Client: How does a small protein hold on to a surface where arginines and lysine lie among nonpolar side chains, so that charge and oily surface must be accommodated together? That is the problem at this largely helical site on a bacterial antibiotic biosynthesis monooxygenase.

The target sequence is: MIVVVFRNRLREGIEKAYKDEAQAMSVIAREMPGYISHKSFTADDGERVTIVEYESEAAVRAWARDPRHVAAKRLGRKEFYSEYKVQICSLTREGRFARE

My starting minibinder, 90 residues long, is: GYKEEKEKLIEELMEGFGLKSKEEALNFAKKFKQGWEELDKDKNLSKEKQIKLEDLMVKAFELILLVKGREKEAEEYKKDAEEVYKDYFN

Consultant: Every structure and binding effect here is predicted by computation, not measured at the bench. Edits always refer to the binder, and each candidate is built on the running best and compared with it.

Client: How does F32->Y/D87->E compare with the start?

Consultant: It is predicted to improve binding greatly, and becomes the running best, with both edits carried forward. The start has no reliable placement on the target. Now binder Y32, in helix 2, rests against target P67, while E87, in helix 4, forms salt bridges with target K73 and R77 and a hydrogen bond to target Y84. Glutamate's extra methylene may supply the reach for those partners, but the edits arrive together, so neither can take the credit alone.

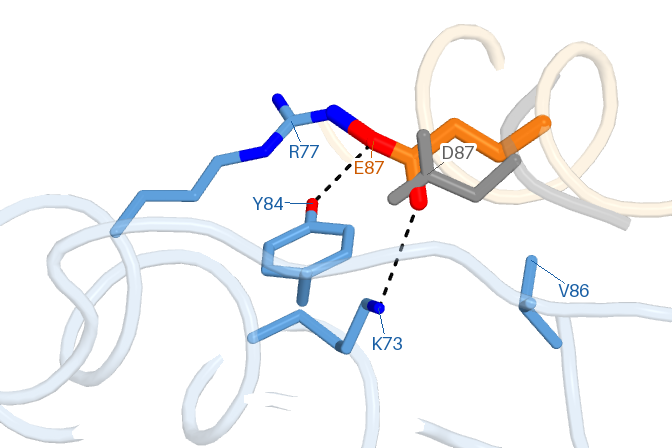
D87->E near target K73, R77 and Y84, with the old side chain gray, the new one orange and target residues blue. In every panel, a dashed line is a polar contact in that particular model; a bond that most other predictions lack is treated as absent in the text.

Client: What does E87->W do?

Consultant: Predicted affinity decreases, so E87 stays. Tryptophan lies against target R77 and Y84, but gives up the salt bridges and the hydrogen bond. A new hydrogen bond from binder Y32 to the backbone of target R65 apparently cannot compensate. This basic patch seems to prefer a carboxylate to a broad ring.

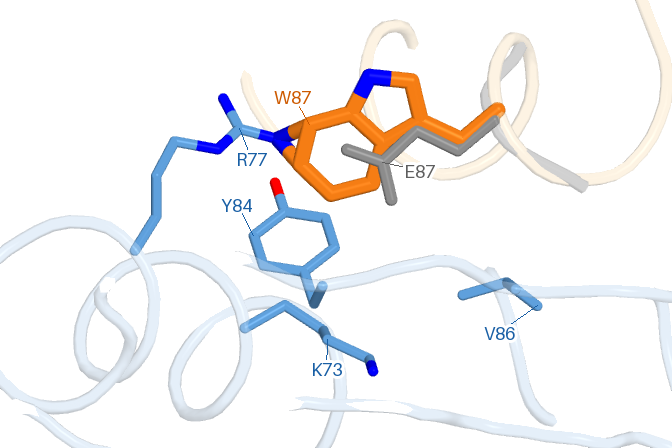
E87->W beside target K73, R77 and Y84.

Client: And Y85->G, also in helix 4?

Consultant: That candidate is inferior by the score. The tyrosine lies along target R61 and R65, whereas glycine keeps no lasting contact. Binder F89 also loses target E57, though binder D40 gains a hydrogen bond to target S56. An aromatic ring suits arginine's flat end and hydrocarbon stem, and glycine may loosen the helix as well.

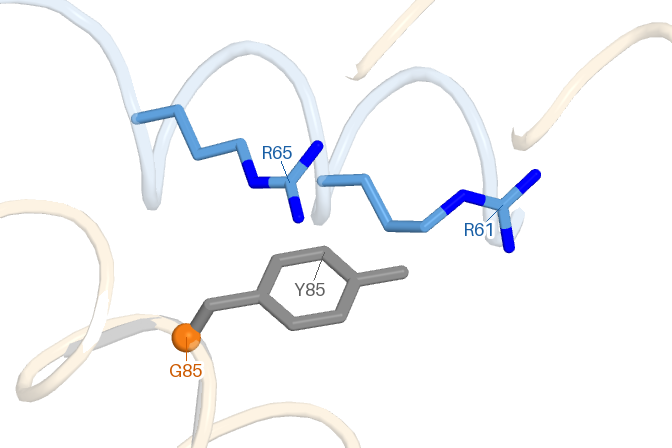
Y85->G with target R61 and R65.

Client: What happens with A81->I?

Consultant: It is predicted to be very harmful. This helix 4 alanine only grazes target V70, and with isoleucine the binder has no dependable bound arrangement. There may be too little room for a branched side chain so close to the backbone.

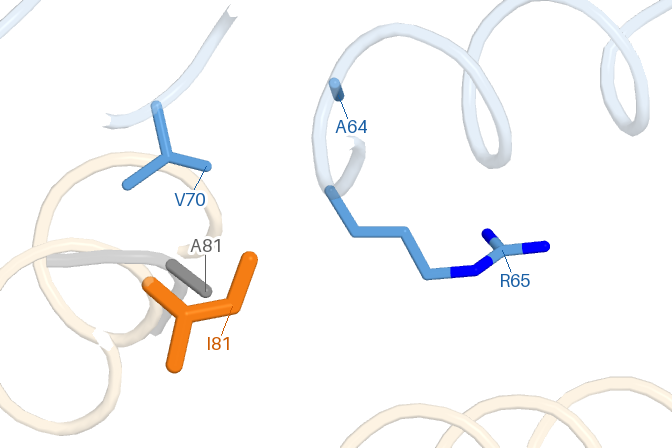
A81->I near target A64, R65 and V70.

Client: How about Y85->D?

Consultant: Predicted affinity decreases sharply. The ring that lies against target R61 and R65 is gone, and the complex can no longer be modelled reliably. Aspartate offers those arginines an opposite charge, so I infer that the position needs tyrosine's surface more than it needs an acid.

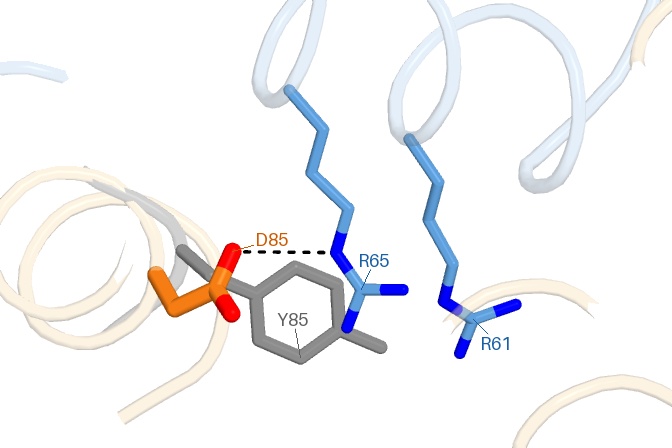
Y85->D beside target R61 and R65.

Client: What does F89->L give?

Consultant: It is predicted to impair binding. From the end of helix 4, phenylalanine spans target E57, V60 and R61, while leucine reaches only R61. Binder Y88 picks up target H69, but the smaller side chain probably leaves too much surface uncovered, even though it is still hydrophobic.

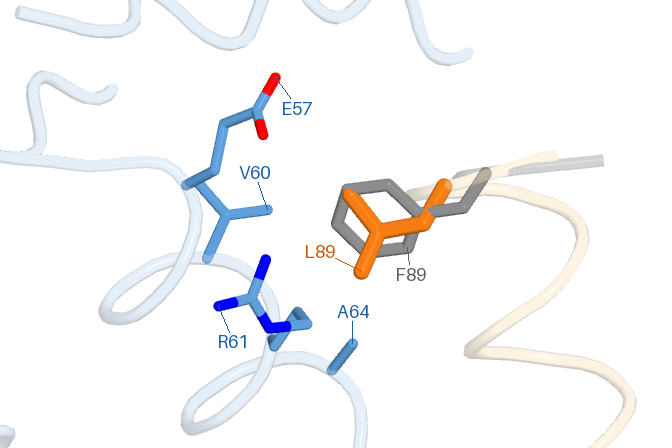
F89->L with target E57, V60 and R61.

Client: And the pair D40->A/Y85->T?

Consultant: That is far inferior by the score, with no trustworthy placement. In the running best, D40 in helix 2 touches target P33 and sits near the like charge of target E55, while binder Y85 covers target R61 and R65. Losing the tyrosine is a plausible cause, given its other replacements, but this pair cannot separate the two effects.

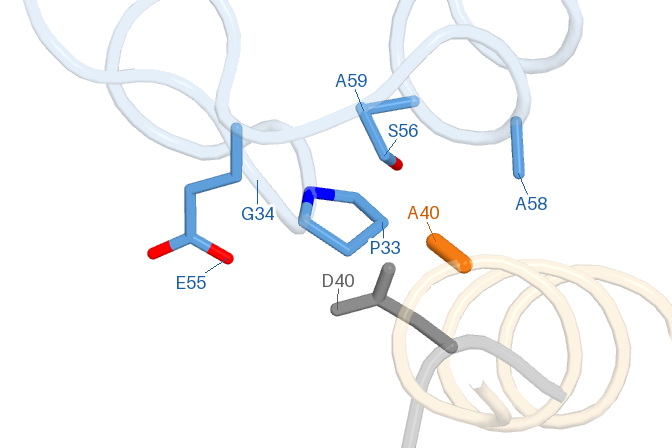
D40->A near target P33, E55 and A58.

Client: What about E54->D, in helix 3?

Consultant: It is predicted to be strongly deleterious. Glutamate lies against target R61 and forms a salt bridge with it. Aspartate touches target R61 and R65, but the bridge is missing. The charge is the same, so the likely problem is a chain too short to position it.

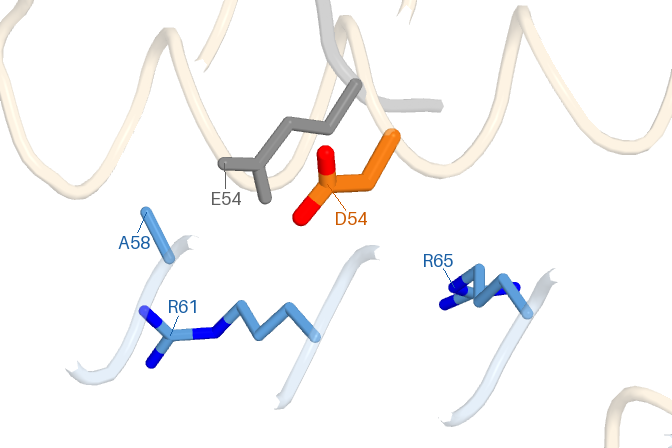
E54->D with target A58, R61 and R65.

Client: How does the binder's V84->Y fare?

Consultant: Predicted affinity decreases. Valine, in helix 4, sits against target A64 and K73. Tyrosine keeps K73 and extends to target V70, R74 and R77, but leaves A64, and binder W36 loses target R65. A compact fit seems to matter more here than a wider spread of contacts.

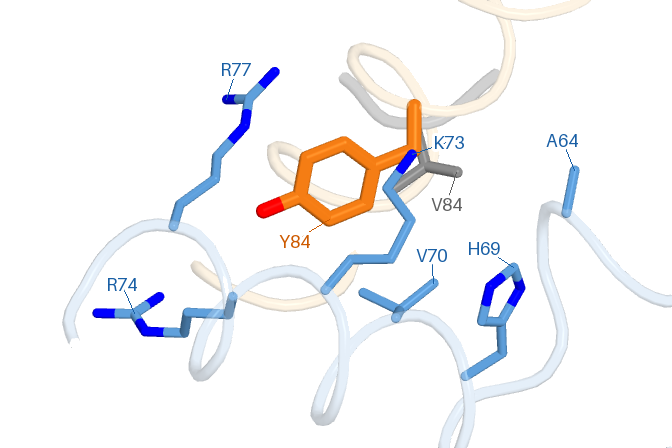
Binder V84->Y among target A64, V70, K73, R74 and R77.

Client: What comes of F61->D/E83->H?

Consultant: Together they are predicted to impair binding severely, and no credible complex emerges. They remove the helix 3 ring that rests on target P67 and the helix 4 acid that pairs with target R77. Either loss could matter.

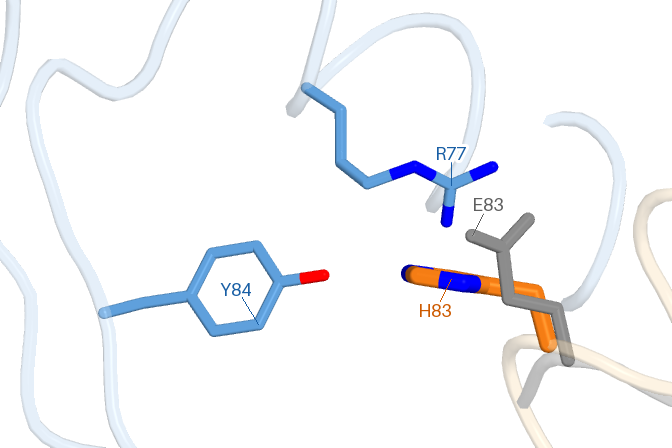
E83->H beside target R77 and Y84.

Client: And F61->L by itself?

Consultant: It is far inferior by the score, and the binder's placement becomes uncertain. Aromatic faces often stack well against proline rings, which may be what F61 provides at target P67. Leucine keeps the nonpolar character but lacks that flat face.

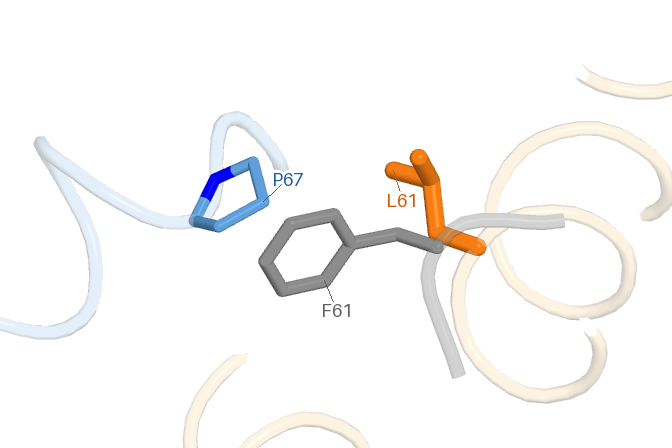
F61->L next to target P67.

Client: What is the effect of Y88->S?

Consultant: The edit is predicted to be harmful. This helix 4 tyrosine nestles among target V60, A64, V86 and I88, a nonpolar patch joining helix and strand. Serine merely brushes I88. Binder F89 gains contact with that residue, and binder Y32 bonds to the backbone of target R65, but these presumably do not replace the buried ring.

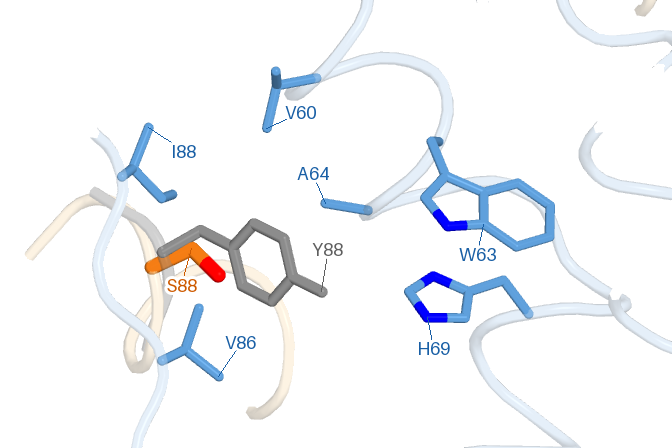
Y88->S among target V60, A64, V86 and I88.

Client: How about E54->K?

Consultant: Predicted affinity decreases steeply, and no convincing bound structure remains. The salt bridge to target R61 gives way to a positive charge that would probably repel it. Taken with the aspartate candidate, this suggests that both charge and reach count.

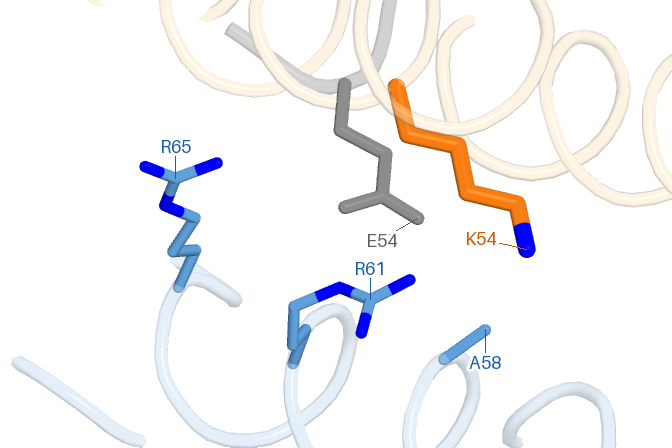
E54->K laid onto the earlier design's pose, with target A58, R61 and R65.

Client: What does A81->M/E83->L do?

Consultant: The pair is predicted to be deleterious. Methionine reaches target R65 and V70, while leucine stays against target R77 without glutamate's salt bridge. Binder D80 gains a bridge to R77, but binder E87 loses its own. Binder V84 also leaves target K73, and binder Y85 leaves target R61. Helix 4 may be seated less well, though I cannot assign that to either edit.

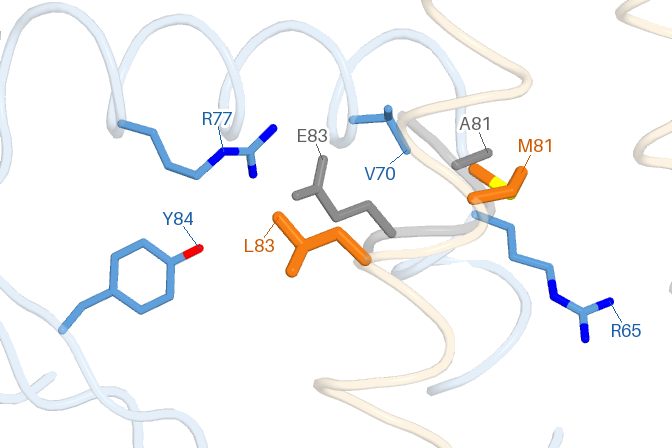
A81->M/E83->L with target R65, V70 and R77.

Client: And I51->E, in helix 3?

Consultant: It is predicted to be highly harmful. Isoleucine leans on target R61, and with glutamate the binder cannot be placed with confidence. Since binder E54 already pairs with that arginine, position 51 may be needed for nonpolar cover instead.

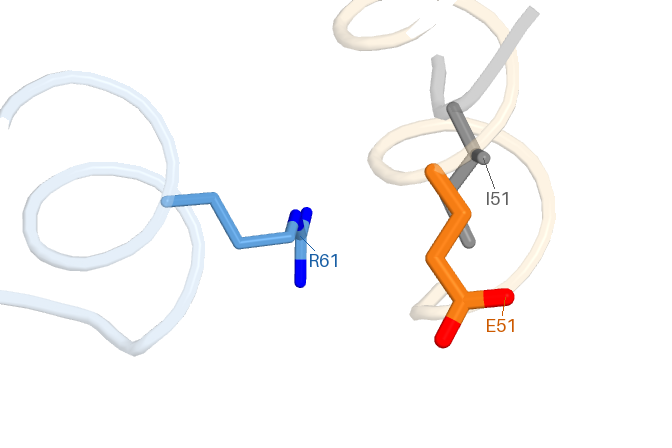
I51->E laid onto the earlier design's pose, beside target R61.

Client: What happens with D40->L?

Consultant: Predicted affinity increases, and L40 is carried forward in the running best. Leucine keeps the contact with target P33, adds target A58, and removes the negative charge near target E55. Less repulsion and more nonpolar contact could both contribute. Alanine also removes that charge, but its candidate includes Y85->T, which may mask any benefit.

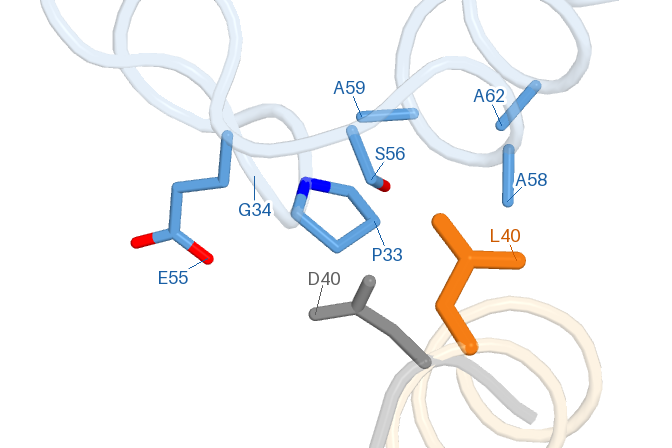
D40->L near target P33, E55 and A58.

Client: How does D80->N fare, in helix 4?

Consultant: It is superior by the score, so N80 joins the running best. Aspartate touches target V70 and R74 and forms a salt bridge with the latter, whereas asparagine simply rests against R74. Binder E76 loses its contact with R74 too, while binder Y88 gains a hydrogen bond to target H69. That bond may help, but the contacts do not clearly explain the gain.

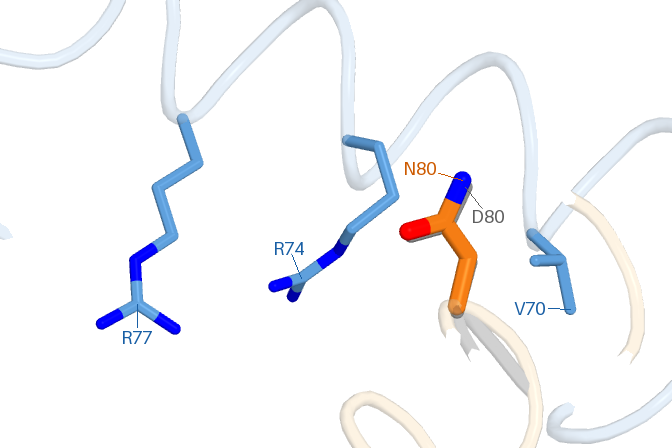
D80->N with target V70, R74 and R77.

Client: What about Y88->A?

Consultant: It is predicted to impair binding greatly, leaving no reliable model of the complex. A methyl group can hardly cover target V60, A64, V86 and I88, and it cannot supply the hydrogen bond to target H69. As with serine, the result points to a need for a large side chain here.

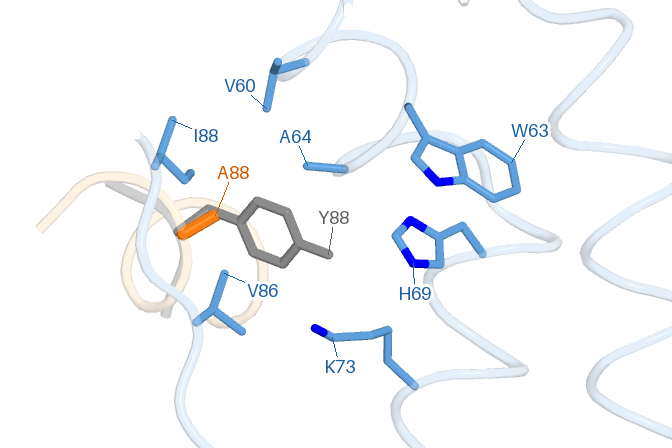
Y88->A among target V60, A64, H69, V86 and I88.

Client: And K33->W, in helix 2?

Consultant: That candidate is far inferior by the score. Lysine sits near the like charge of target R68, while tryptophan removes that pairing and touches target M32, P67 and R68. Binder W36 loses target R65, as it does with V84->Y, so the bulk may disturb a useful neighbor. Still, the contacts do not account for so large a drop.

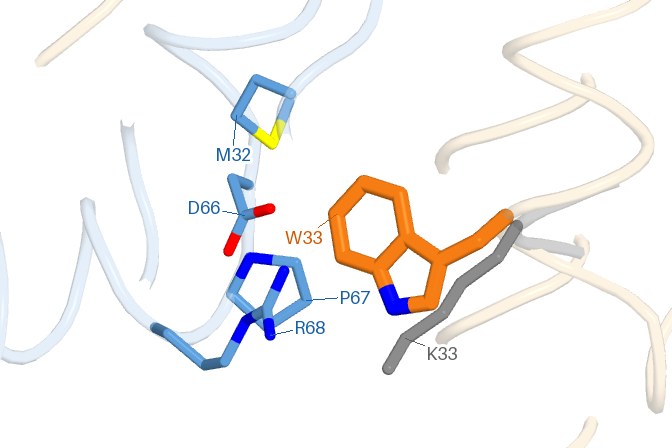
K33->W beside target M32, P67 and R68.

Client: Which candidate is best overall?

Consultant: The one carrying F32->Y/D40->L/D80->N/D87->E. It is far superior to the start by the score, and its interface is modelled with confidence.

Its sequence is: GYKEEKEKLIEELMEGFGLKSKEEALNFAKKYKQGWEELLKDKNLSKEKQIKLEDLMVKAFELILLVKGREKEAEEYKKNAEEVYKEYFN

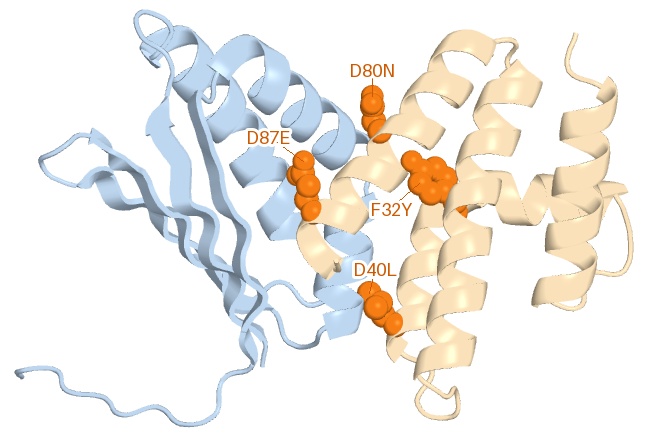
The whole final complex, with the target pale blue, the binder pale orange and the side chains that differ from the start as orange spheres.

Client: What does this target want from a binder?

Consultant: The predictions favor aromatic cover combined with well-placed acids. Binder helix 4 carries much of the interface: Y88 fills the nonpolar patch around target V60, A64, V86 and I88, Y85 lies along target R61 and R65, and F89 spans target E57, V60 and R61. In helix 3, they favor aromatic F61 against target P67 and nonpolar I51 against target R61. In helix 2, they favor leucine over aspartate at position 40, near target P33, A58 and E55, and keeping W36 against target R65 may matter too.

For charge pairing, they favor glutamate at binder position 54, facing target R61, and at 87, facing target K73, R77 and Y84. A nearby arginine is not reason enough for an acid, however: neutral asparagine is preferred at binder position 80, and acids at 51 and 85 are predicted to be very harmful. The predictions also argue against shrinking the binder's interface rings, shortening E54 or reversing its charge, and adding bulk at binder positions 33, 81 and 84.